Our target is a DUF302 domain-containing protein from an unclassified member of the Actinomycetota, and we may be looking at just one domain of it. The site spans several strands, with helices and loops alongside, and mixes hydrophobic side chains with charged ones.

Here is the target: MRMGELSVILDQPLEKAEASVRHALKEQGFGVLTEIDVAQVFKDKLDVTRRPLKILGACNPVMANEAISRDIDVALVLPCNVVLDAVSDTQTVVSIADPMTIMPGADLSDLVDQAKKRLAAVVETLAKPGPTVEPGLVD

We start from this minibinder, which meets it with two helices: GSSNDDELLRLARELLRSTQDFDRAQEEFLRLVREQGEDSDEVRRAYRRFQRAIIRFFRSFRRFLRNNDDDDDDDDDDDQ

A model of the two together, with the target as the first chain:
Amino acid sequence: MRMGELSVILDQPLEKAEASVRHALKEQGFGVLTEIDVAQVFKDKLDVTRRPLKILGACNPVMANEAISRDIDVALVLPCNVVLDAVSDTQTVVSIADPMTIMPGADLSDLVDQAKKRLAAVVETLAKPGPTVEPGLVD
Amino acid sequence: GSSNDDELLRLARELLRSTQDFDRAQEEFLRLVREQGEDSDEVRRAYRRFQRAIIRFFRSFRRFLRNNDDDDDDDDDDDQ
């Protein structure tokens, strides 16, 4: 299930995995700003067929604004990207780029640590089996 | 023109290559996790390689998006 600090395999097809990811991101204060169907890009631009691959661009606006205020070049590497790869009809791998690797500046380390903690919490939430409530028992 | 179309095609090929590298790194990482669990030194090294492949993939992806969607149509007109 969890496969590293920022990666998880879900026993869900892509559409259900995306819904779970969007929910877990929102719980951690991230909004989804962009959505790109990468497999469709390959088909459209190169006539190459690949299994479904989607990127969600996730941003915590309070943290992003603070990071950009300290270093405007941070805008070049935001939003944080979440990859959803439908490795089979029933399984989706979700992976998040480690913010410590993409923003290595010393002046940003506290924000980077906070972002990584929140993104790791997204992965922990996703690592639980299915929804946290049974169907028909939702509040 | 044709030089802009050539650049977009070049970026799409770079994106495809980085996606193929991402696919290989992901597959190796998943295989090792299944075989050895998440605490092996080999799995930790594979995870770091996979994270580097993710970063390269996102970098290629952003370059492609800038040239396909938004090449900053604001900067040329405002200051001149």
């Amino acid at each position: 299930m969890r496969m590293g600090e920022l990666s998880v395999i879900l026993d869900q097809p892509l559409e259900k995995a995306e819904a779970s990811v969007r929910h877990a991101l929102k719980e951690q204060g991230f909004g989804v700003l962009t959505e790109i169907d990468v497999a469709q890009v390959f088909k459209d631009k190169l006539d190459v067929t690949r299994r479904p691959l989607k990127i969600l661009g996730a941003c915590n606006p309070v943290m992003a604004n603070e990071a950009i205020s300290r270093d405007i070049d941070v805008a070049l590497v935001l939003p944080c990207n979440v990859v959803l790869d439908a490795v089979s009809d029933t399984q989706t791998v979700v992976s998040i780029a480690d913010p410590m690797t993409i923003m290595p500046g010393a002046d940003l380390s506290d924000l980077v640590d906070q972002a990584k903690k929140r993104l790791a919490a997204v992965v922990e939430t996703l690592a639980k089996p299915g929804p946290t409530v049974e169907p028909g028992l939702v509040d | 023109g044709s030089s802009n179309d050539d650049e977009l095609l070049r970026l799409a090929r770079e994106l495809l290559r980085s996606t193929q590298d991402f696919d290989r790194a992901q597959e190796e990482f998943l295989r090792l996790v299944r075989e050895q669990g998440e605490d092996s030194d080999e799995v930790r090294r594979a995870y770091r390689r996979f994270q580097r492949a993710i970063i390269r993939f996102f970098r290629s992806f952003r370059r492609f998006l800038r040239n396909n969607d938004d090449d900053d149509d604001d900067d040329d007109d405002d200051d001149q």

All the structures and binding effects here are computed, not measured in a laboratory. Each step makes substitutions in the binder and compares the result with the current lead, the best design so far.

We begin with isoleucine 54 to phenylalanine. The isoleucine rests on the target's Ala97. With this substitution, predicted affinity falls. The variant cannot be placed reliably, perhaps because a ring needs more room than this spot offers.

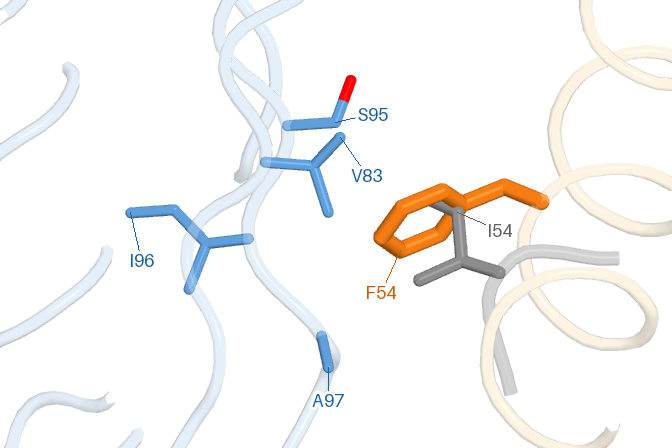
Isoleucine 54 to phenylalanine near target Val83, Ser95 and Ala97, with the old side chain gray, the new one orange and target residues blue. These views use one predicted model apiece and draw its polar contacts as dashes; the text counts only contacts that most of the models share.

Next come leucine 15 to arginine, glutamine 26 to arginine and arginine 66 to leucine. On the target, the leucine touches Phe42, the glutamine hydrogen-bonds to Asp85 and lies against Val93, and the arginine grazes Leu76. This variant is predicted to bind less strongly. Its position is uncertain, and although a charge against Phe42 is a plausible problem, we cannot separate the substitutions.

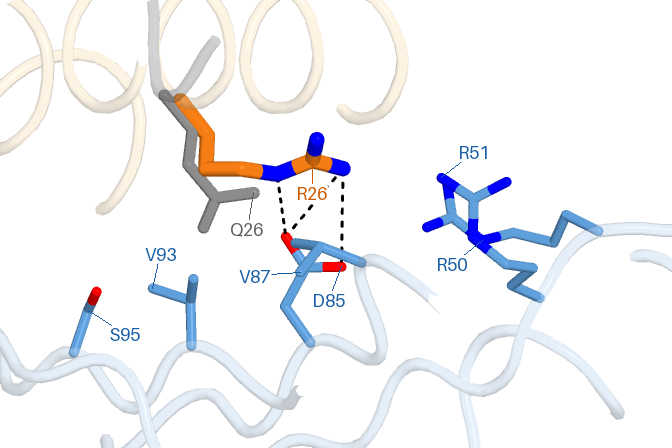
Glutamine 26 to arginine, with target Arg50, Asp85, Val87 and Val93.

Now take arginine 13 to lysine, where the arginine just brushes target Leu46. As a result, predicted affinity is neither gained nor lost. Lysine makes no lasting contact, suggesting a peripheral position.

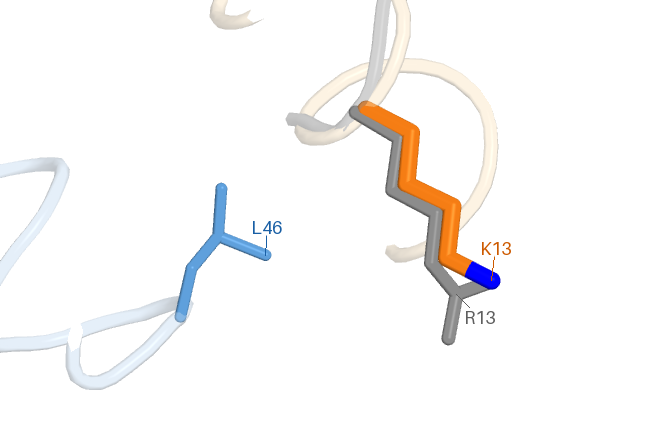
Arginine 13 to lysine, with target Leu46.

We try glutamate 38 to histidine, tyrosine 47 to arginine and phenylalanine 57 to tyrosine. The glutamate skims target Arg2 and Gly4, while the tyrosine sits on Gly4 and hydrogen-bonds to the Leu6 backbone. The phenylalanine nestles among target Val38, Leu53, Ile55 and Val83. Next to the current lead, this variant is predicted to bind far worse. No dependable pose emerges. Burying a hydroxyl in that greasy cluster could be costly, though it is only one suspect.

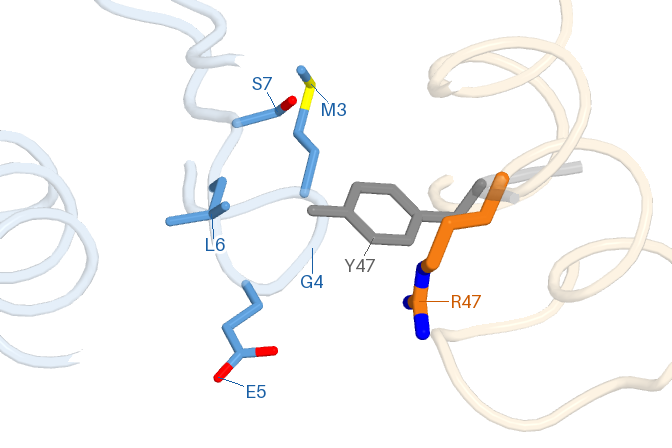
Tyrosine 47 to arginine, laid onto the earlier design's pose, with target Gly4, Glu5 and Leu6.

Then we have tyrosine 47 to tryptophan, glutamine 51 to arginine and leucine 65 to tyrosine. Tyr47 meets target Gly4 and Leu6, Gln51 hydrogen-bonds to the backbone of target Ile96 and Asp98, and Leu65 touches target Ile36. Swap these in and we get a much weaker predicted binder. The placement is unreliable, and since every replacement is larger, crowding may contribute.

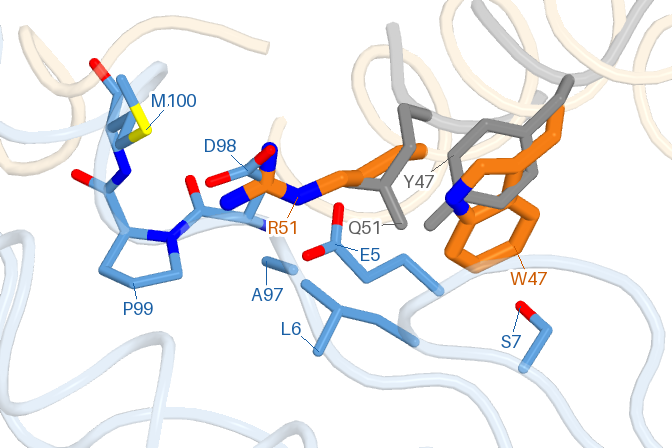
Tyrosine 47 to tryptophan and glutamine 51 to arginine, laid onto the earlier design's pose, with target Leu6, Ala97 and Asp98.

Consider arginine 13 to tryptophan, aspartate 23 to asparagine and phenylalanine 57 to methionine. Arg13 is marginal, Asp23 forms salt bridges with target Arg50 and Arg51, and Phe57 fills the hydrophobic cluster. Checked in silico, this looks like a downgrade. Tryptophan finds no stable partner, asparagine hydrogen-bonds to target Arg50 and Asp85, and methionine retains only Val83. Lost charge pairing and thinner packing could both matter.

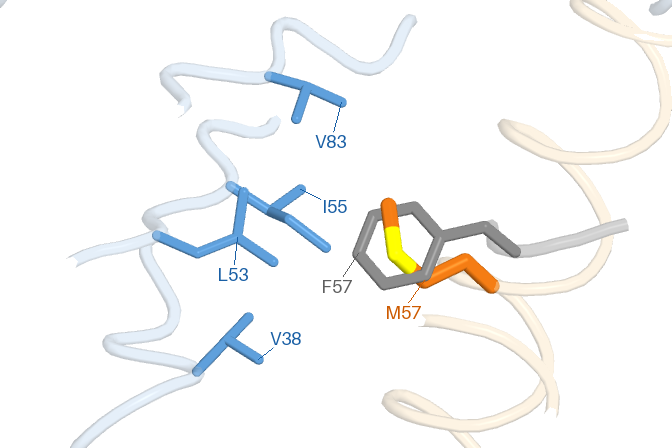
Phenylalanine 57 to methionine, with target Val38, Leu53, Ile55 and Val83.

We turn to phenylalanine 50 to tyrosine. The ring lies against target Ser95. With this substitution, computed affinity falls sharply. There is no trustworthy pose to inspect, but the added hydroxyl may lack room or a hydrogen-bond partner.

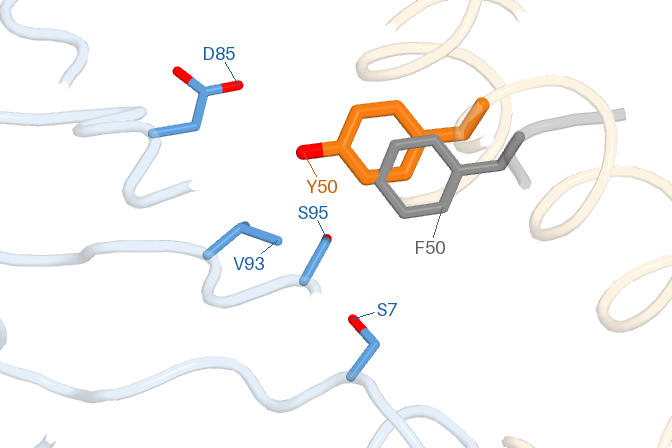
Phenylalanine 50 to tyrosine, with target Ser7, Val93 and Ser95.

Next is threonine 19 to phenylalanine, where threonine touches target Phe42 and Arg50. This variant is expected to bind about as strongly. The ring keeps both partners and reaches target Leu53, but the binder's Asp23 loses its salt bridge to Arg50. Gains and losses may cancel.

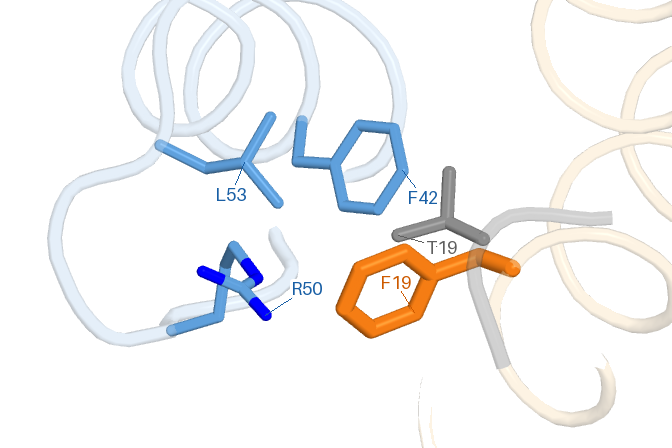
Threonine 19 to phenylalanine, with target Phe42, Arg50 and Leu53.

Now we combine alanine 12 to arginine, leucine 16 to alanine and tyrosine 47 to methionine. The alanine touches target Leu46, the leucine Phe42, Leu46 and Val48, and the tyrosine Gly4 and Leu6. As a result, predicted affinity is lost. Arg12 still reaches Leu46, but Met47 only grazes Gly4 and Ala16 loses its hold. Uncovering the hydrophobic patch beneath position 16 is one plausible cost.

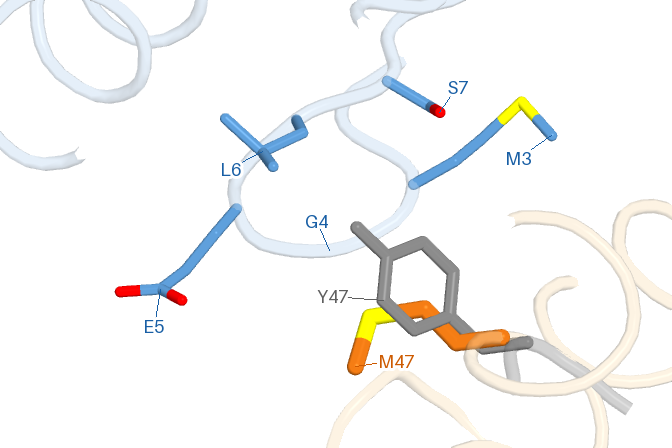
Tyrosine 47 to methionine, with target Gly4, Glu5 and Leu6.

Take arginine 34 to glutamine, where arginine lightly touches target Ile9 and Gln91. Next to the current lead, the variant is modelled to bind about equally well. Glutamine brushes target Met1 instead, apparently trading one marginal contact for another.

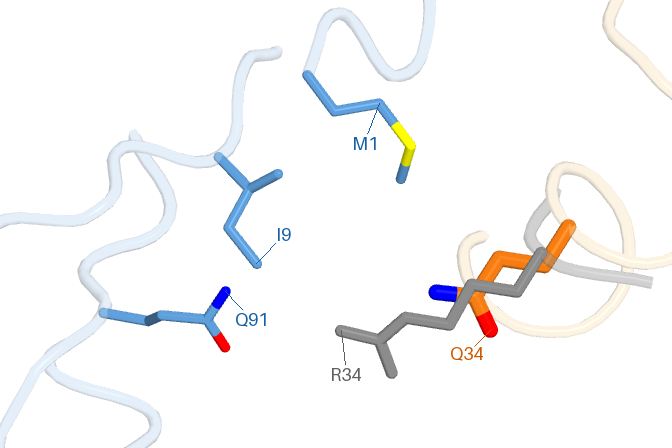
Arginine 34 to glutamine, with target Met1, Ile9 and Gln91.

We return to glutamine 26 to arginine, this time alone. The glutamine contacts target Asp85 and Val93. Swap it in and we get a stronger predicted binder, our new lead. Arginine forms a salt bridge with Asp85 and lies along Val87 and Val93, so both its charged tip and its long stem seem useful. The earlier loss therefore probably involved its companion substitutions.

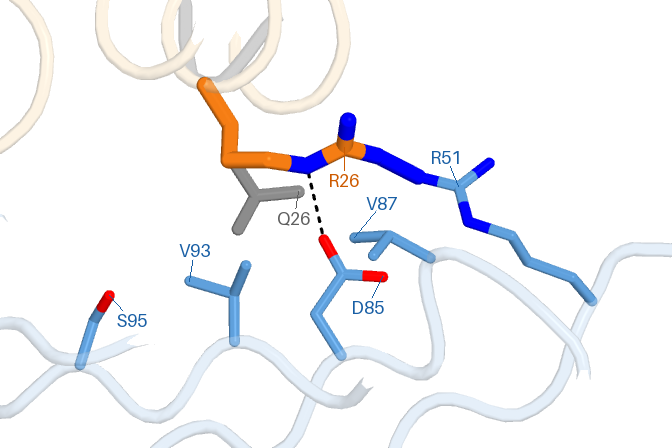
Glutamine 26 to arginine, with target Asp85, Val87 and Val93.

With Arg26 in place, we try leucine 15 to phenylalanine, tyrosine 47 to threonine and phenylalanine 58 to methionine. The old residues contact, respectively, target Phe42, Gly4 and Leu6, and Ile55 and Asn81. Checked in silico, this looks like a major downgrade. Without a credible pose, contacts cannot tell us why.

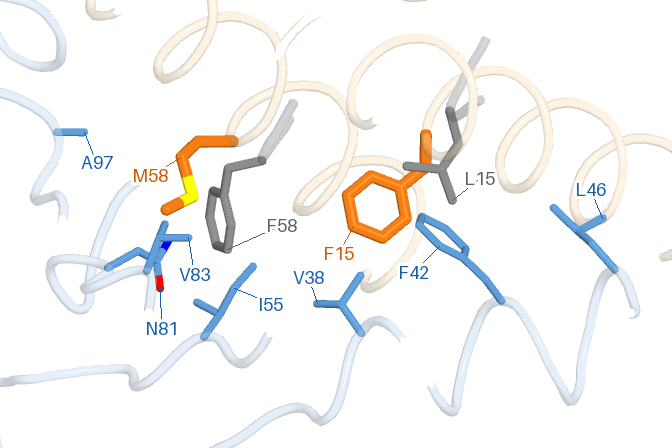
Phenylalanine 58 to methionine and leucine 15 to phenylalanine, with target Phe42, Ile55 and Asn81.

Next is aspartate 23 to methionine. The aspartate pairs with target Arg50, though it also sits near the negative Asp85. With this substitution, predicted affinity drops steeply. The binder no longer settles convincingly, suggesting that these charged surroundings need a polar side chain.

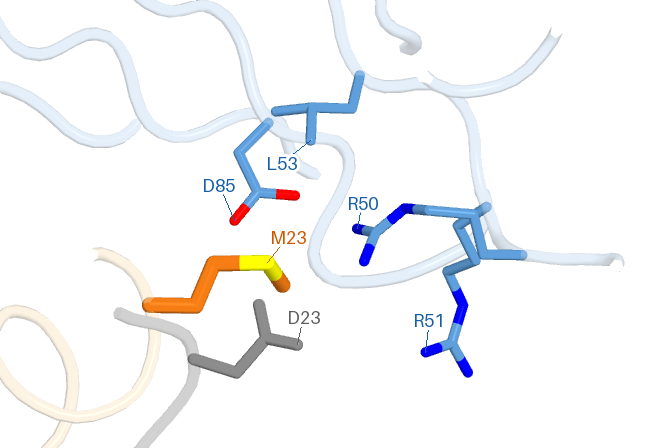
Aspartate 23 to methionine, with target Arg50, Arg51 and Asp85.

Now come phenylalanine 22 to tryptophan, arginine 26 to serine and phenylalanine 58 to leucine. Phe22 covers target Leu53, Val83 and Asp85, Arg26 pairs with that aspartate, and Phe58 meets target Ile55 and Asn81. This variant is predicted to bind much less strongly. Tryptophan and leucine keep the old partners, while serine reaches nothing consistently. That makes the missing arginine a natural suspect, though packing loosens elsewhere too.

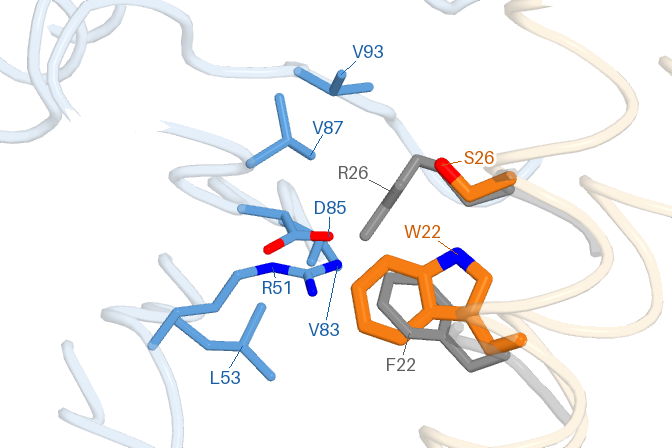
Phenylalanine 22 to tryptophan and arginine 26 to serine, with target Leu53, Val83, Asp85 and Val87.

We try alanine 12 to tyrosine, glutamate 38 to tyrosine and phenylalanine 64 to glutamate. The alanine grazes target Leu46, the glutamate touches Arg2, and the phenylalanine leans on Lys45 and Leu46. As a result, a great deal of predicted affinity is lost. The pose is unresolved, but replacing a ring with a charge beside Leu46 may contribute.

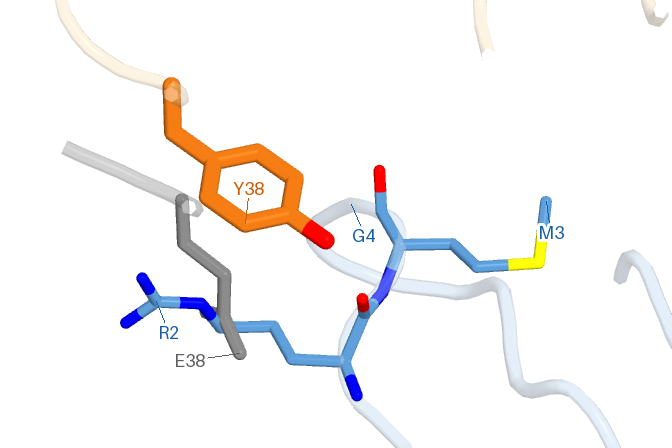
Glutamate 38 to tyrosine, with target Arg2, Met3 and Gly4.

Consider threonine 19 to serine, where threonine rests on target Phe42. Next to the current lead, the variant is expected to bind about equally well. Serine keeps that contact and hydrogen-bonds to target Arg50. This position seems to tolerate both small and large side chains.

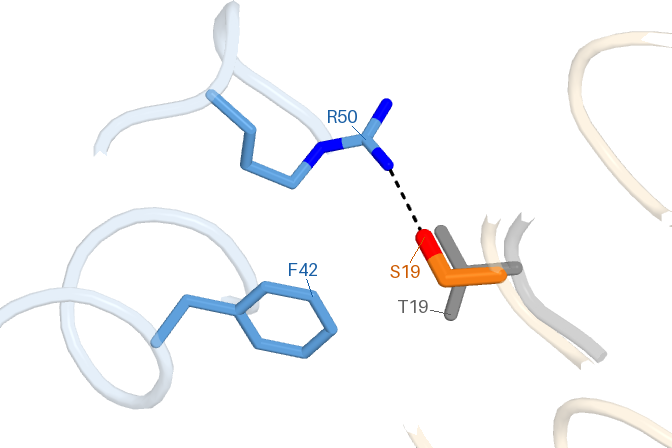
Threonine 19 to serine, with target Phe42 and Arg50.

Then comes tyrosine 47 to aspartate. The tyrosine still sits on target Gly4 and bonds to the Leu6 backbone. Swap it in and the binder ends up stronger by prediction, so it becomes the current lead. Aspartate merely skims target Gly4 and Glu5, and these contacts do not explain the gain. They do suggest that the ring is dispensable.

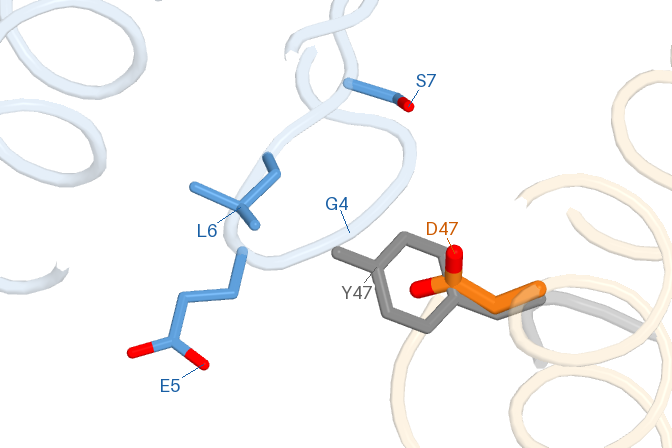
Tyrosine 47 to aspartate, with target Gly4, Glu5 and Leu6.

Keeping Arg26 and Asp47, we make phenylalanine 22 to tyrosine, phenylalanine 58 to isoleucine and phenylalanine 61 to leucine. On the target, the first ring covers Leu53, Val83 and Asp85, the second Ile55 and Asn81, and the third Ile36, Val38, Val41 and Phe42. Checked in silico, this looks like an upgrade, and we carry all three forward. Tyr22 adds a hydrogen bond to target Asp85, while Ile58 retains only Asn81 and Leu61 only Ile36. Smaller side chains might let the helix seat better, but no single substitution can take the credit.

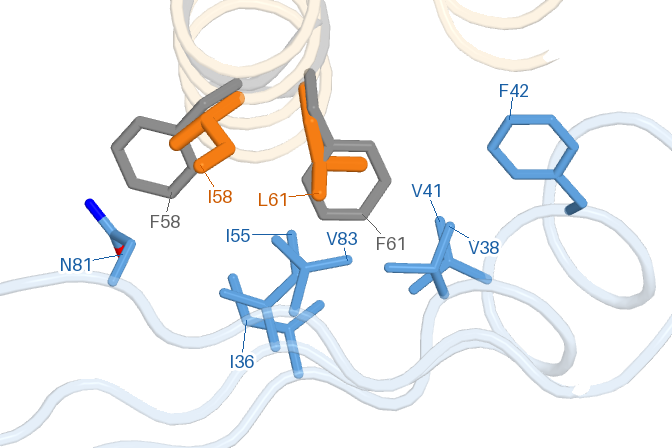
Phenylalanine 61 to leucine and phenylalanine 58 to isoleucine, with target Ile36, Val38, Ile55 and Asn81.

Now take tyrosine 22 to phenylalanine, glutamate 38 to histidine and aspartate 72 to phenylalanine. The tyrosine touches target Leu53 and bonds to Asp85, the glutamate forms a salt bridge with Arg2, and the aspartate has no regular partner. With these substitutions, predicted affinity stays about where it was, and we keep the current lead. Phe22 regains target Val83, His38 grazes Arg2 and Met3, and Phe72 stays unengaged. Neither the lost hydrogen bond nor the lost salt bridge appears essential.

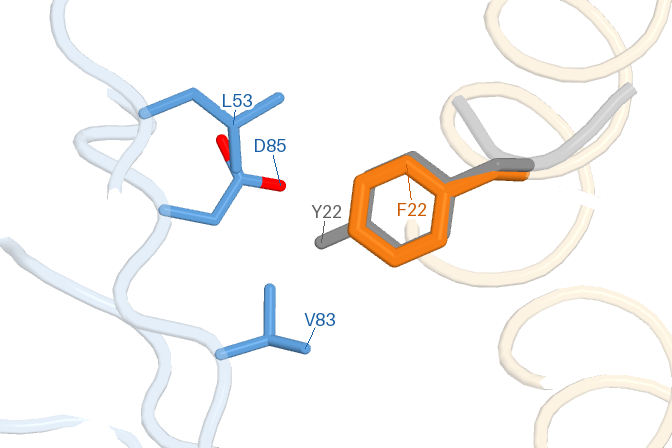
Tyrosine 22 to phenylalanine, with target Leu53, Val83 and Asp85.

Our best design, then, carries Tyr22, Arg26, Asp47, Ile58 and Leu61. It is predicted to bind far better than the starting design, with a confidently modelled interface.

Here is its sequence: GSSNDDELLRLARELLRSTQDYDRAREEFLRLVREQGEDSDEVRRADRRFQRAIIRFIRSLRRFLRNNDDDDDDDDDDDQ

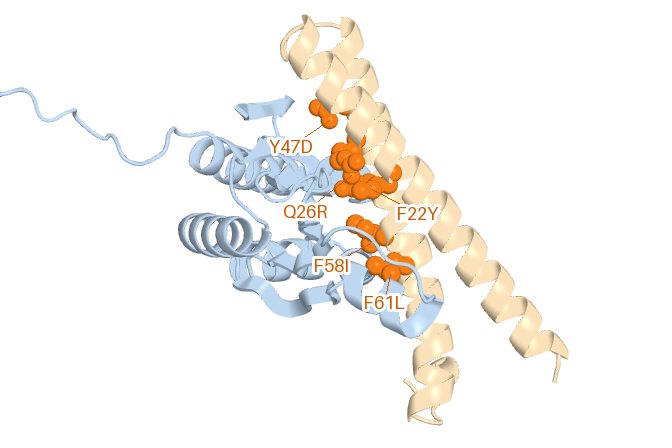
The whole final complex, with the target pale blue, the binder pale orange and side chains that differ from the start as orange spheres.

So what does this target want? On the binder's first helix, the predictions favor arginine at 26 for target Asp85, aspartate at 23 for target Arg50, and an aromatic ring at 22 over target Leu53. They also support keeping the leucines at 15 and 16 against target Phe42, though those change only in combinations.

On the second helix, they favor phenylalanine at 50, isoleucine at 54 and aspartate at 47. Evidence from combined substitutions supports the smaller hydrophobic pair of Ile58 and Leu61, along with keeping Phe57 in the target's hydrophobic cluster, Phe64 beside its Leu46 and Gln51 along its backbone.

Binder positions 13, 19 and 34 look forgiving. The predictions argue against a hydrophobic replacement at 23, a ring at 54 or an added hydroxyl at 50, and against assuming that more contacts mean tighter binding.